Biochemist: The target is a DUF4367 domain-containing protein from Bacillaceae.

Target sequence: MVSYLIAKPSYIPNGYKQVNESFYLAEKDMGEDPTVELEYSNGEASFSTSQQGIAQTNDLEYLWRNFEESESYSLHGFEFVYVKSEKMNATGMRVAVPEKGYKITLIADKLSKEEMEKVLLSMVEK

Starting nanobody, numbered sequentially rather than by an antibody scheme: QVQLVESGGGLVQAEGSLRLSCLVSGDTIGSYSWGWYRQAPGKQREFVARIDSQDDTDYADSVRGRFTISKDNSKKTLYLQMGSLQPEDTAVYYCRLFFFFFYWGQGTQVTVSS

A model of the two together, with the target as the first chain:
Amino acid sequence: MVSYLIAKPSYIPNGYKQVNESFYLAEKDMGEDPTVELEYSNGEASFSTSQQGIAQTNDLEYLWRNFEESESYSLHGFEFVYVKSEKMNATGMRVAVPEKGYKITLIADKLSKEEMEKVLLSMVEK
Amino acid sequence: QVQLVESGGGLVQAEGSLRLSCLVSGDTIGSYSWGWYRQAPGKQREFVARIDSQDDTDYADSVRGRFTISKDNSKKTLYLQMGSLQPEDTAVYYCRLFFFFFYWGQGTQVTVSS
């Protein structure tokens, strides 16, 4: 059973356009909410977002645990985690919205922390 | 860009076995987290199996004990050994690379006849 609305960013960093969208069930047995993935690119750099149920455990958690540096903080009343990996040359950011039952993970190669915050806030501040 | 090509699908009788392969090509960096998903007609694409760079695995309950995921890093190939196949396993099977960005293959059809 789908329990939350699909979040799309209303703020998109300059030059980026949506280049992909996909849906899949992380758990097959029940009416679990699908994971929603969006990908944006400016031709040279990219970022993706993955909206998933707050309690969902899947392949994204494997990727997430491979980021070496982590920082947790509050912004605009939401709990954020910012992660970095020099090995992967990438950054990640996650925001949880437990009252609506979902979390969103953003992975990027060239976005600043502030740009990632703006994208995620534009998805969850509804 | 990364490309993923699945192969090994086909028509098989119930209780039969198949082995799917997924070849990764293109420029990749870092560790791989690999997975198989499937989509039956009229259904959403669903998780089947995952293996990470440390060889930890996980499976959907419906396939646990019947399917085995594995990989060969030197060949850049992901495998799914499917045993005790049932008609409910009929679907297009997709491999997936969880890395920097989300990559999907084109899919390979598995049809299990009763």
């Amino acid at each position: 059973m789908v329990s939350y609305l699909i979040a799309k960013p209303s703020y998109i960093p300059n030059g980026y356009k949506q280049v992909n969208e996909s849906f899949y069930l992380a758990e097959k047995d029940m009416g679990e909410d699908p994971t929603v993935e969006l990908e944006y690119s400016n031709g040279e750099a990219s970022f993706s977002t993955s909206q998933q149920g707050i309690a969902q455990t899947n392949d994204l958690e494997y990727l997430w645990r491979n980021f070496e540096e982590s920082e947790s903080y509050s912004l605009h009343g939401f709990e954020f985690v910012y992660v970095k990996s020099e090995k992967m040359n990438a950054t990640g950011m996650r925001v949880a919205v437990p009252e609506k039952g979902y979390k969103i993970t953003l992975i990027a190669d060239k976005l600043s922390k502030e740009e990632m915050e703006k994208v995620l806030l534009s998805m969850v501040e509804k | 860009q990364v490309q993923l090509v699945e192969s090994g699908g086909g028509l098989v009788q119930a209780e039969g076995s198949l082995r799917l392969s997924c070849l990764v090509s293109g420029d990749t960096i870092g560790s791989y987290s690999w997975g198989w998903y499937r989509q039956a007609p009229g259904k959403q694409r669903e998780f089947v199996a995952r293996i990470d760079s440390q060889d930890d695995t996980d499976y959907a309950d419906s396939v646990r004990g019947r399917f085995t995921i594995s990989k060969d890093n030197s060949k850049k190939t992901l495998y799914l050994q499917m045993g005790s196949l049932q008609p409910e396993d009929t679907a297009v099977y997709y491999c997936r690379l969880f890395f920097f960005f989300f990559y999907w293959g084109q899919g390979t059809q598995v049809t299990v006849s009763s």

Structural biologist: The structures and binding effects here are model predictions, so experiments could show something different.

Biochemist: The first round changes the nanobody's Ser33 to Leu, Asp58 to Ser, Phe99 to Gln and Phe102 to Trp. What happens?

Structural biologist: The predicted effect is positive, making this the current lead. The pose shifts, and Trp102 in CDR3 lies against target Asp59 and Leu63, whereas Phe102 met target Glu37, Ser48 and Ser50. Leu33 in CDR1 adds target Asp59 to its Tyr62 contact, Ser58 in CDR2 gains a hydrogen bond to that tyrosine, and Gln99 has no steady partner. Fuller coverage of this target helix may help, though no single substitution can be credited.

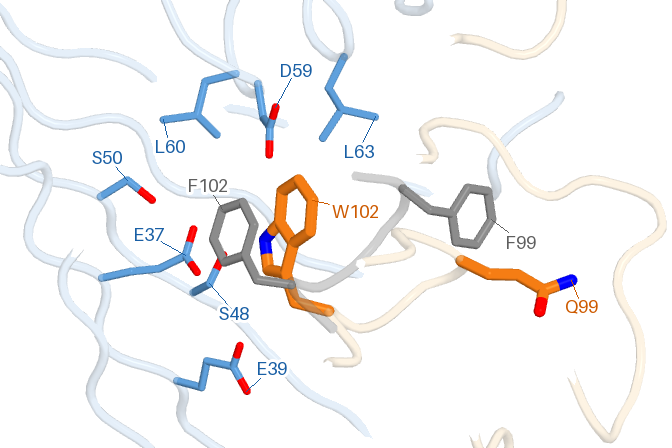
Phe102 to Trp and Phe99 to Gln near target Glu37, Asp59 and Leu63, with old side chains gray, new ones orange and target residues blue. Each close-up shows one of several predicted models, with close polar atoms joined by dashes; some don't hold up in repeat predictions, and the text doesn't count them.

Biochemist: What about Tyr32 to Asp, Leu33 to Glu, Thr57 to Met and Phe100 to Leu?

Structural biologist: That variant is predicted to bind more weakly and cannot be placed reliably. In the current lead, Tyr32 and Phe100 both touch target Met88, while Thr57 contributes little. Glu33 would bring negative charge near target Asp59, which may be unfavorable.

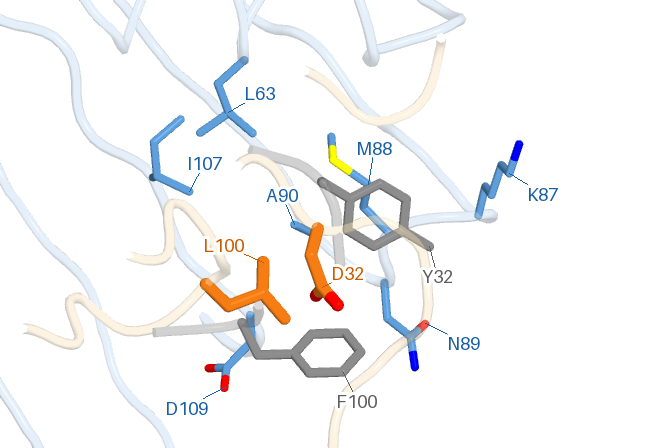
Phe100 to Leu and Tyr32 to Asp, overlaid on the earlier pose near target Lys87 and Met88.

Biochemist: And Arg50 to Phe with Trp102 to Tyr?

Structural biologist: It is less likely to bind, by the model, and its pose is uncertain. Phenylalanine cannot reproduce the salt bridge from Arg50 in CDR2 to target Asp59, and tyrosine offers target Leu63 a smaller ring. Either could matter.

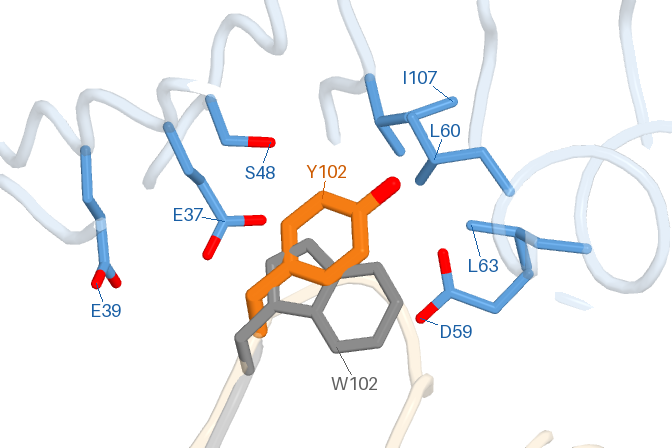
Trp102 to Tyr near target Asp59 and Leu63.

Biochemist: How do Phe98 to Glu and Phe100 to Arg fare?

Structural biologist: This design is expected to be a much stronger binder and becomes the current lead. Phe100 only leaned on target Met88. Arg100 keeps that contact, hydrogen-bonds to the backbone of target Met88 and Asn89, and forms a salt bridge with target Asp109. Its long, positively charged side chain seems well suited there. Glu98 retains target Leu63 but loses Ile107, which the binder's Phe101 picks up as the pose shifts. The two substitutions' contributions cannot be separated.

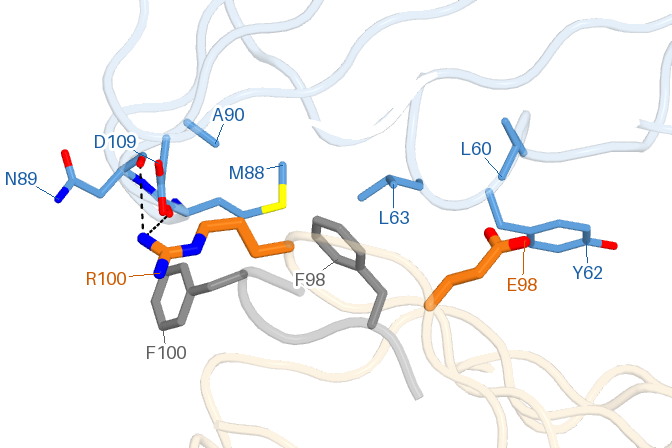
Phe100 to Arg and Phe98 to Glu near target Leu63, Met88, Asn89 and Asp109.

Biochemist: Suppose Arg100 goes to Phe and Trp102 to Phe.

Structural biologist: The predicted effect is strongly negative, with no dependable pose. In the current lead, Trp102 now hydrogen-bonds to target Glu37 and covers target Ser48, Thr49, Ser50 and Ile107. Phenylalanine can supply neither that bond nor the polar interactions of Arg100.

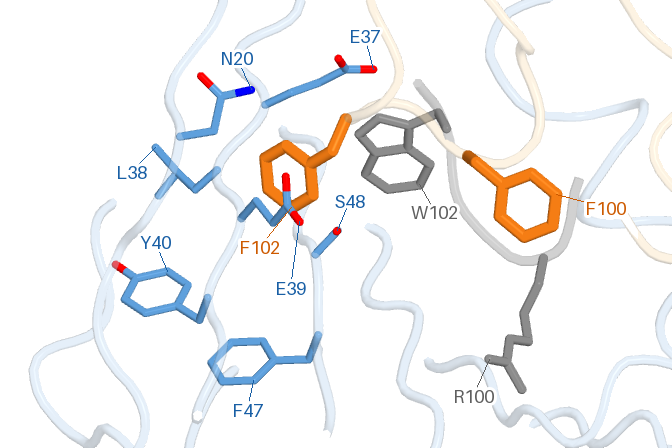
Trp102 to Phe and Arg100 to Phe, overlaid on the earlier pose near target Glu37 and Ser48.

Biochemist: What comes of Leu33 to Ile and Arg100 to Tyr?

Structural biologist: The variant is far less likely to bind, by the model, and its placement is unresolved. Isoleucine is a modest change beside target Tyr62, so I suspect position 100, where tyrosine lacks the charge to pair with target Asp109.

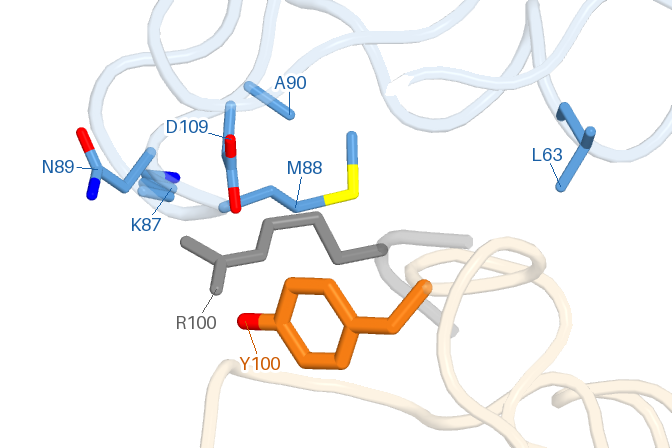
Arg100 to Tyr near target Met88, Asn89 and Asp109.

Biochemist: Next are Thr28 to Ser, Asp52 to Leu, Phe101 to Gly and Trp102 to Phe.

Structural biologist: They are predicted to make it bind much more weakly. Phe101 covered target Ser46, Ile107, Ala108 and Asp109, whereas glycine only grazes Ile107. Phe102 stays in place without the hydrogen bond to target Glu37, Leu52 loosens the contact with target Tyr62, and position 28 remains unengaged. The lost CDR3 surface is a plausible cause.

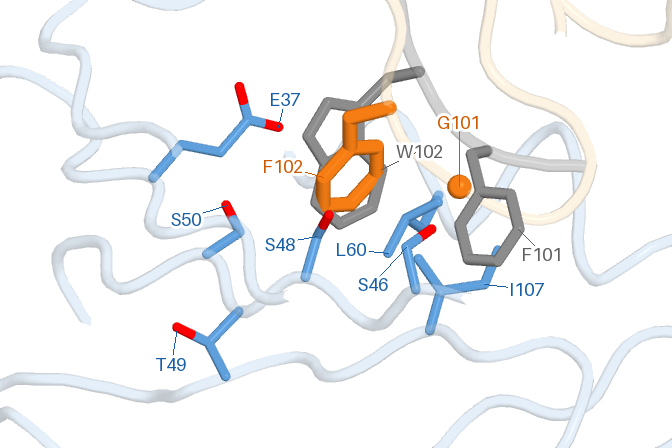
Trp102 to Phe and Phe101 to Gly near target Glu37, Ser46 and Ile107.

Biochemist: What do Arg100 to Thr and Trp102 to Ser do?

Structural biologist: The result is expected to be a far weaker binder. In a shifted pose, Thr100 hydrogen-bonds to target Ser46 and Ser48, and Ser102 to target Glu37. But the salt bridge to target Asp109 goes, as does Phe101's hold on target Ile107 through Asp109. These new hydrogen bonds apparently cannot replace what the larger side chains provided.

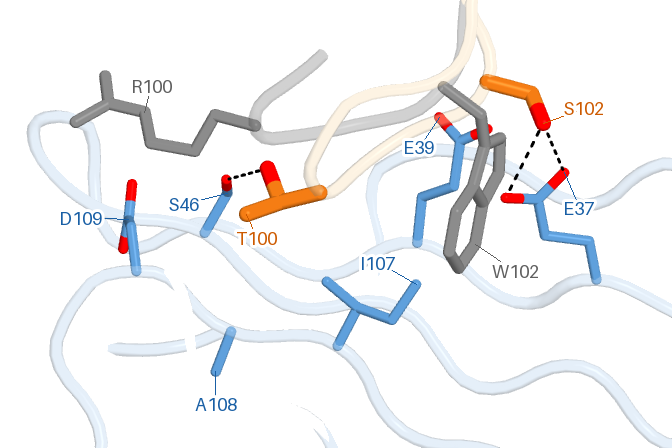
Arg100 to Thr and Trp102 to Ser near target Glu37, Ser46 and Asp109, with the old binder overlaid on the new pose.

Biochemist: And Leu33 to Met with Glu98 to Val?

Structural biologist: This one is predicted to bind more tightly and takes over as the current lead. Met33 reaches target Asp59 as well as Tyr62, and Val98 touches Asp59 where Glu98 touched target Leu63. That aspartate also gains a hydrogen bond from the binder's Tyr37 and a salt bridge from its Arg96. Removing a nearby negative charge may favor this arrangement, though Met33 could contribute too.

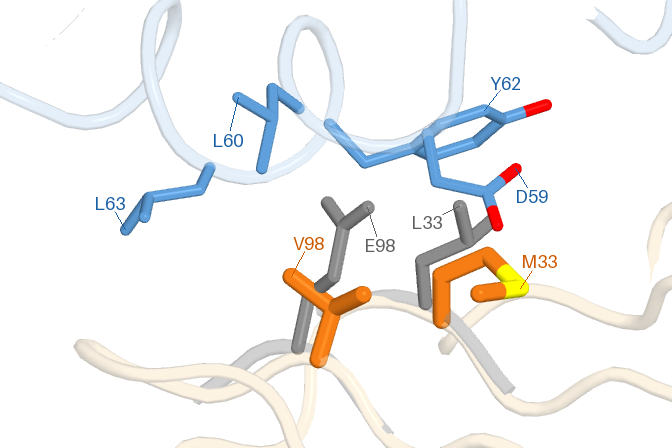
Glu98 to Val and Leu33 to Met near target Asp59, Tyr62 and Leu63.

Biochemist: Now take Met33 to Leu, Arg50 to Asn, Asp52 to Trp and Arg96 to Asn.

Structural biologist: Their predicted effect is strongly negative. The nanobody docks differently, with Asn50 and Trp52 leaving target Tyr62 for the region around target Met88 and Asn89, and Leu33 hardly engaged. Arg50's salt bridge to target Glu27 disappears, as do those from Arg96 to target Glu37 and Asp59. The arginines probably help orient the binder on this acidic surface.

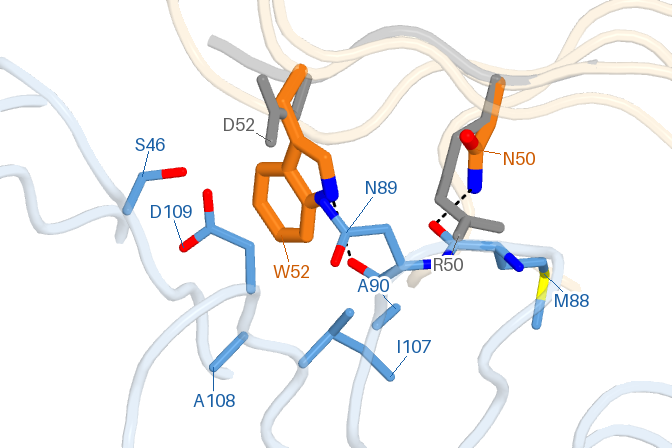
Asp52 to Trp and Arg50 to Asn near target Met88, Asn89 and Ile107, with the old binder overlaid on the new pose.

Biochemist: How about Tyr32 to Asn and Asp52 to Asn?

Structural biologist: That design is much less likely to bind, by the model. Tyr32 spanned target Tyr62, Leu63, Asn66 and Met88, while the smaller Asn32 holds none of them. Asn52 only brushes target Tyr62, and the pose shifts. Losing the ring seems the larger disruption.

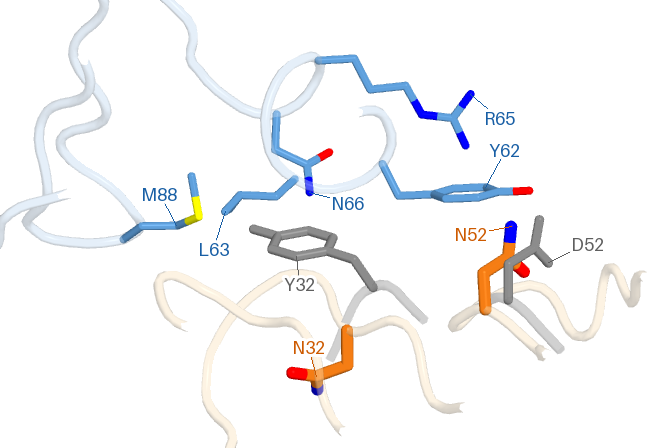
Tyr32 to Asn and Asp52 to Asn near target Tyr62, Leu63, Asn66 and Met88.

Biochemist: What if Tyr32 to Asn comes with Asp52 to Glu, Arg96 to Gln and Phe101 to Leu?

Structural biologist: It is expected to be a much weaker binder, and no pose is trustworthy. Two well-connected rings go, along with the charge that paired with target Glu37 and Asp59, so several causes are plausible.

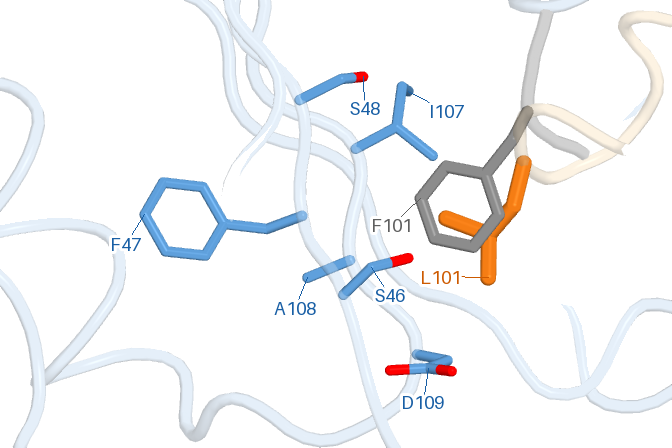
Phe101 to Leu near target Ser46, Phe47 and Ile107.

Biochemist: Then there are Met33 to Ala, Arg100 to Phe, Phe101 to Gly and Trp102 to Phe.

Structural biologist: Together they have a large negative predicted effect. The pose shifts, and Phe100 finds hydrophobic partners in target Leu63, Met88, Ala90 and Ile107 but lacks arginine's polar bonds. Ala33 and Gly101 make only glancing contact, and Phe102 trades tryptophan's broad footprint for target Asp109 alone.

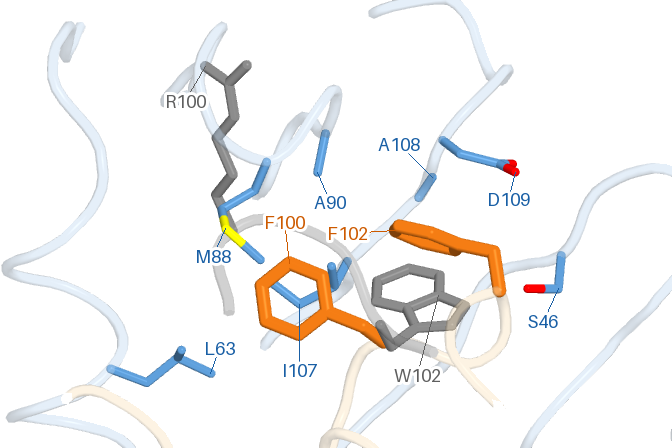
Trp102 to Phe and Arg100 to Phe near target Met88, Ile107 and Asp109, with the old binder overlaid on the new pose.

Biochemist: And just Phe101 to Gly with Trp102 to Phe?

Structural biologist: The pair is predicted to bind far more weakly. Gly101 gives up nearly all of the ring's contacts along the target's strands, and Phe102 loses the hydrogen bond to target Glu37. The binder's Asp52 and Asp56 gain salt bridges to target Arg65, which apparently do not compensate.

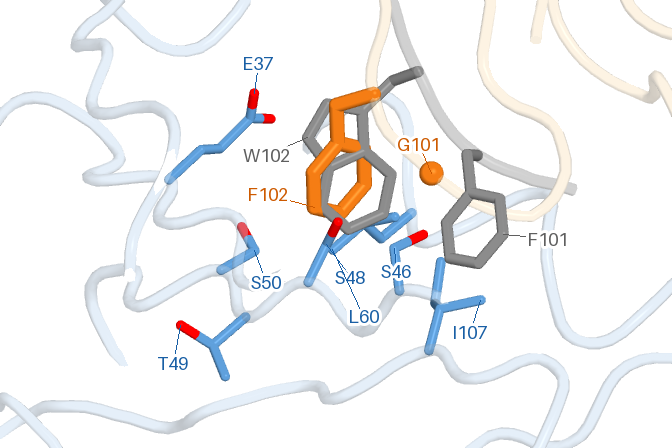
Trp102 to Phe and Phe101 to Gly near target Glu37, Ser46 and Ser48.

Biochemist: What about Asp52 to Leu with Trp102 to Phe?

Structural biologist: This is expected to be a weaker binder. Leu52 still meets target Tyr62, but Phe102 retains only target Glu37, Ser48 and Leu60, without the hydrogen bond. The drop is smaller than in the previous round, suggesting that losing Phe101 accounted for much of that one.

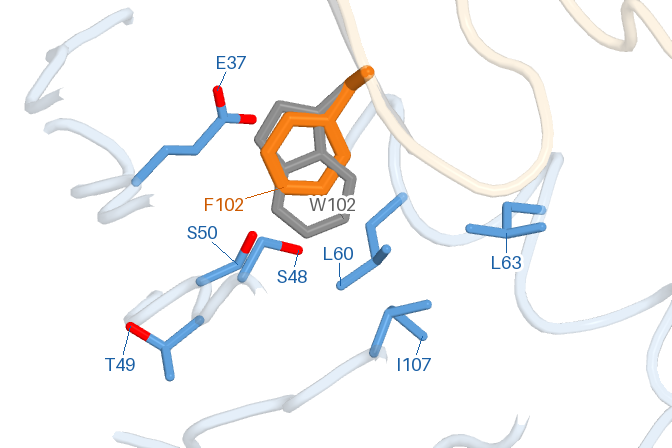
Trp102 to Phe near target Glu37, Ser48 and Leu60.

Biochemist: How do Asp52 to Ser and Phe101 to His turn out?

Structural biologist: The variant is far less likely to bind, by the model, and cannot be positioned with confidence. Histidine's smaller, more polar ring may suit target Phe47 and Ile107 poorly, though Ser52 also alters a contact with target Tyr62.

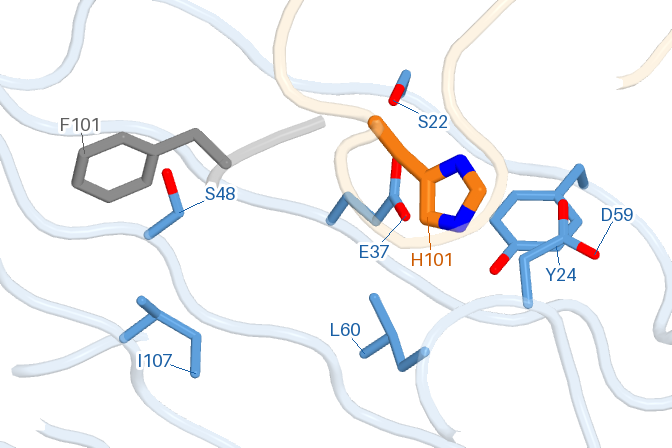
Phe101 to His, overlaid on the earlier pose near target Ser48 and Ile107.

Biochemist: Consider Asp52 to Glu, Arg96 to Tyr, Val98 to Ile and Phe101 to Tyr.

Structural biologist: The predicted effect is strongly negative, and the pose is again uncertain. Three changes are fairly conservative, but Tyr96 cannot form salt bridges with target Glu37 and Asp59. That is my main suspect, although extra bulk at the other positions could also interfere.

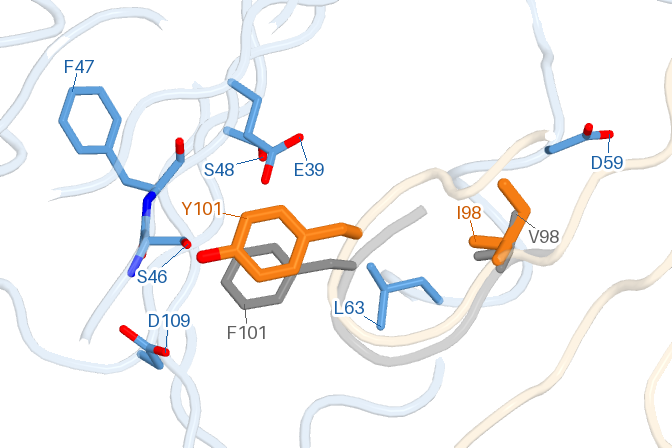
Phe101 to Tyr and Val98 to Ile, overlaid on the earlier pose near target Phe47, Asp59 and Asp109.

Biochemist: And Tyr32 to Trp with Arg100 to Glu?

Structural biologist: That design is predicted to bind much more weakly. Trp32 keeps only target Asn66 among tyrosine's partners, despite its larger ring. Glu100 still touches target Met88, but loses the hydrogen bonds to the target's backbone and would be expected to repel target Asp109.

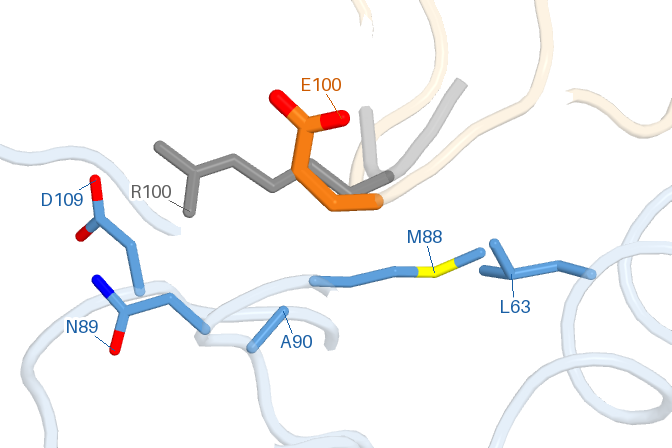
Arg100 to Glu near target Met88, Asn89 and Asp109.

Biochemist: What happens with Met33 to Ala and Phe101 to Arg?

Structural biologist: It is expected to be a far weaker binder. Arg101 forms salt bridges with target Glu39 and Asp109 but abandons the ring's packing, and its neighbor Arg100 loses a hydrogen bond to target Met88. Ala33 keeps target Tyr62 but drops Asp59. Matching charges seems insufficient when this much close contact is lost.

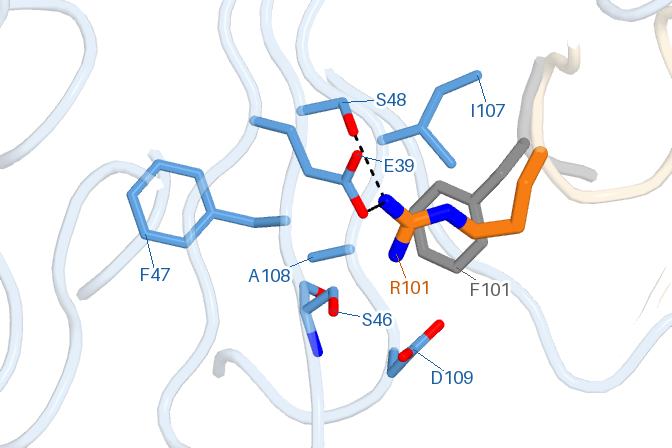
Phe101 to Arg near target Glu39, Ile107 and Asp109.

Biochemist: Which design is best overall, and what does this target want?

Structural biologist: The best is the current lead, carrying Met33, Ser58, Val98, Gln99, Arg100 and Trp102. It is predicted to bind far more tightly than the starting nanobody, with a confidently modelled interface.

Final sequence: QVQLVESGGGLVQAEGSLRLSCLVSGDTIGSYMWGWYRQAPGKQREFVARIDSQDDTSYADSVRGRFTISKDNSKKTLYLQMGSLQPEDTAVYYCRLVQRFWYWGQGTQVTVSS

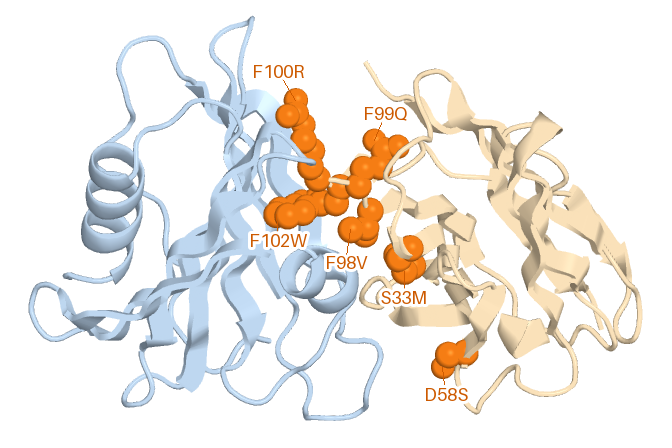
The final complex, with the target pale blue, the binder pale orange and side chains that differ from the start as orange spheres.

Structural biologist: The predictions favor a CDR3 with Arg100 meeting target Asp109 and the backbone of Met88 and Asn89, Phe101 lying across the target's strands, and Trp102 combining broad packing with a hydrogen bond to target Glu37. Binder Arg50 and Arg96 complement the target's Glu27, Glu37 and Asp59. Against the target's helix, the preference is for Tyr32, Met33 and a small, uncharged Val98. The unchanged framework residues Tyr37, Arg45 and Trp104 rest against target Tyr24.

Since the substitutions came in groups, individual roles remain inferences. The predictions argue against removing those arginines, shrinking the rings at binder positions 32, 101 and 102, trading their packing for polar contacts, or placing negative charge beside target Asp59 or Asp109.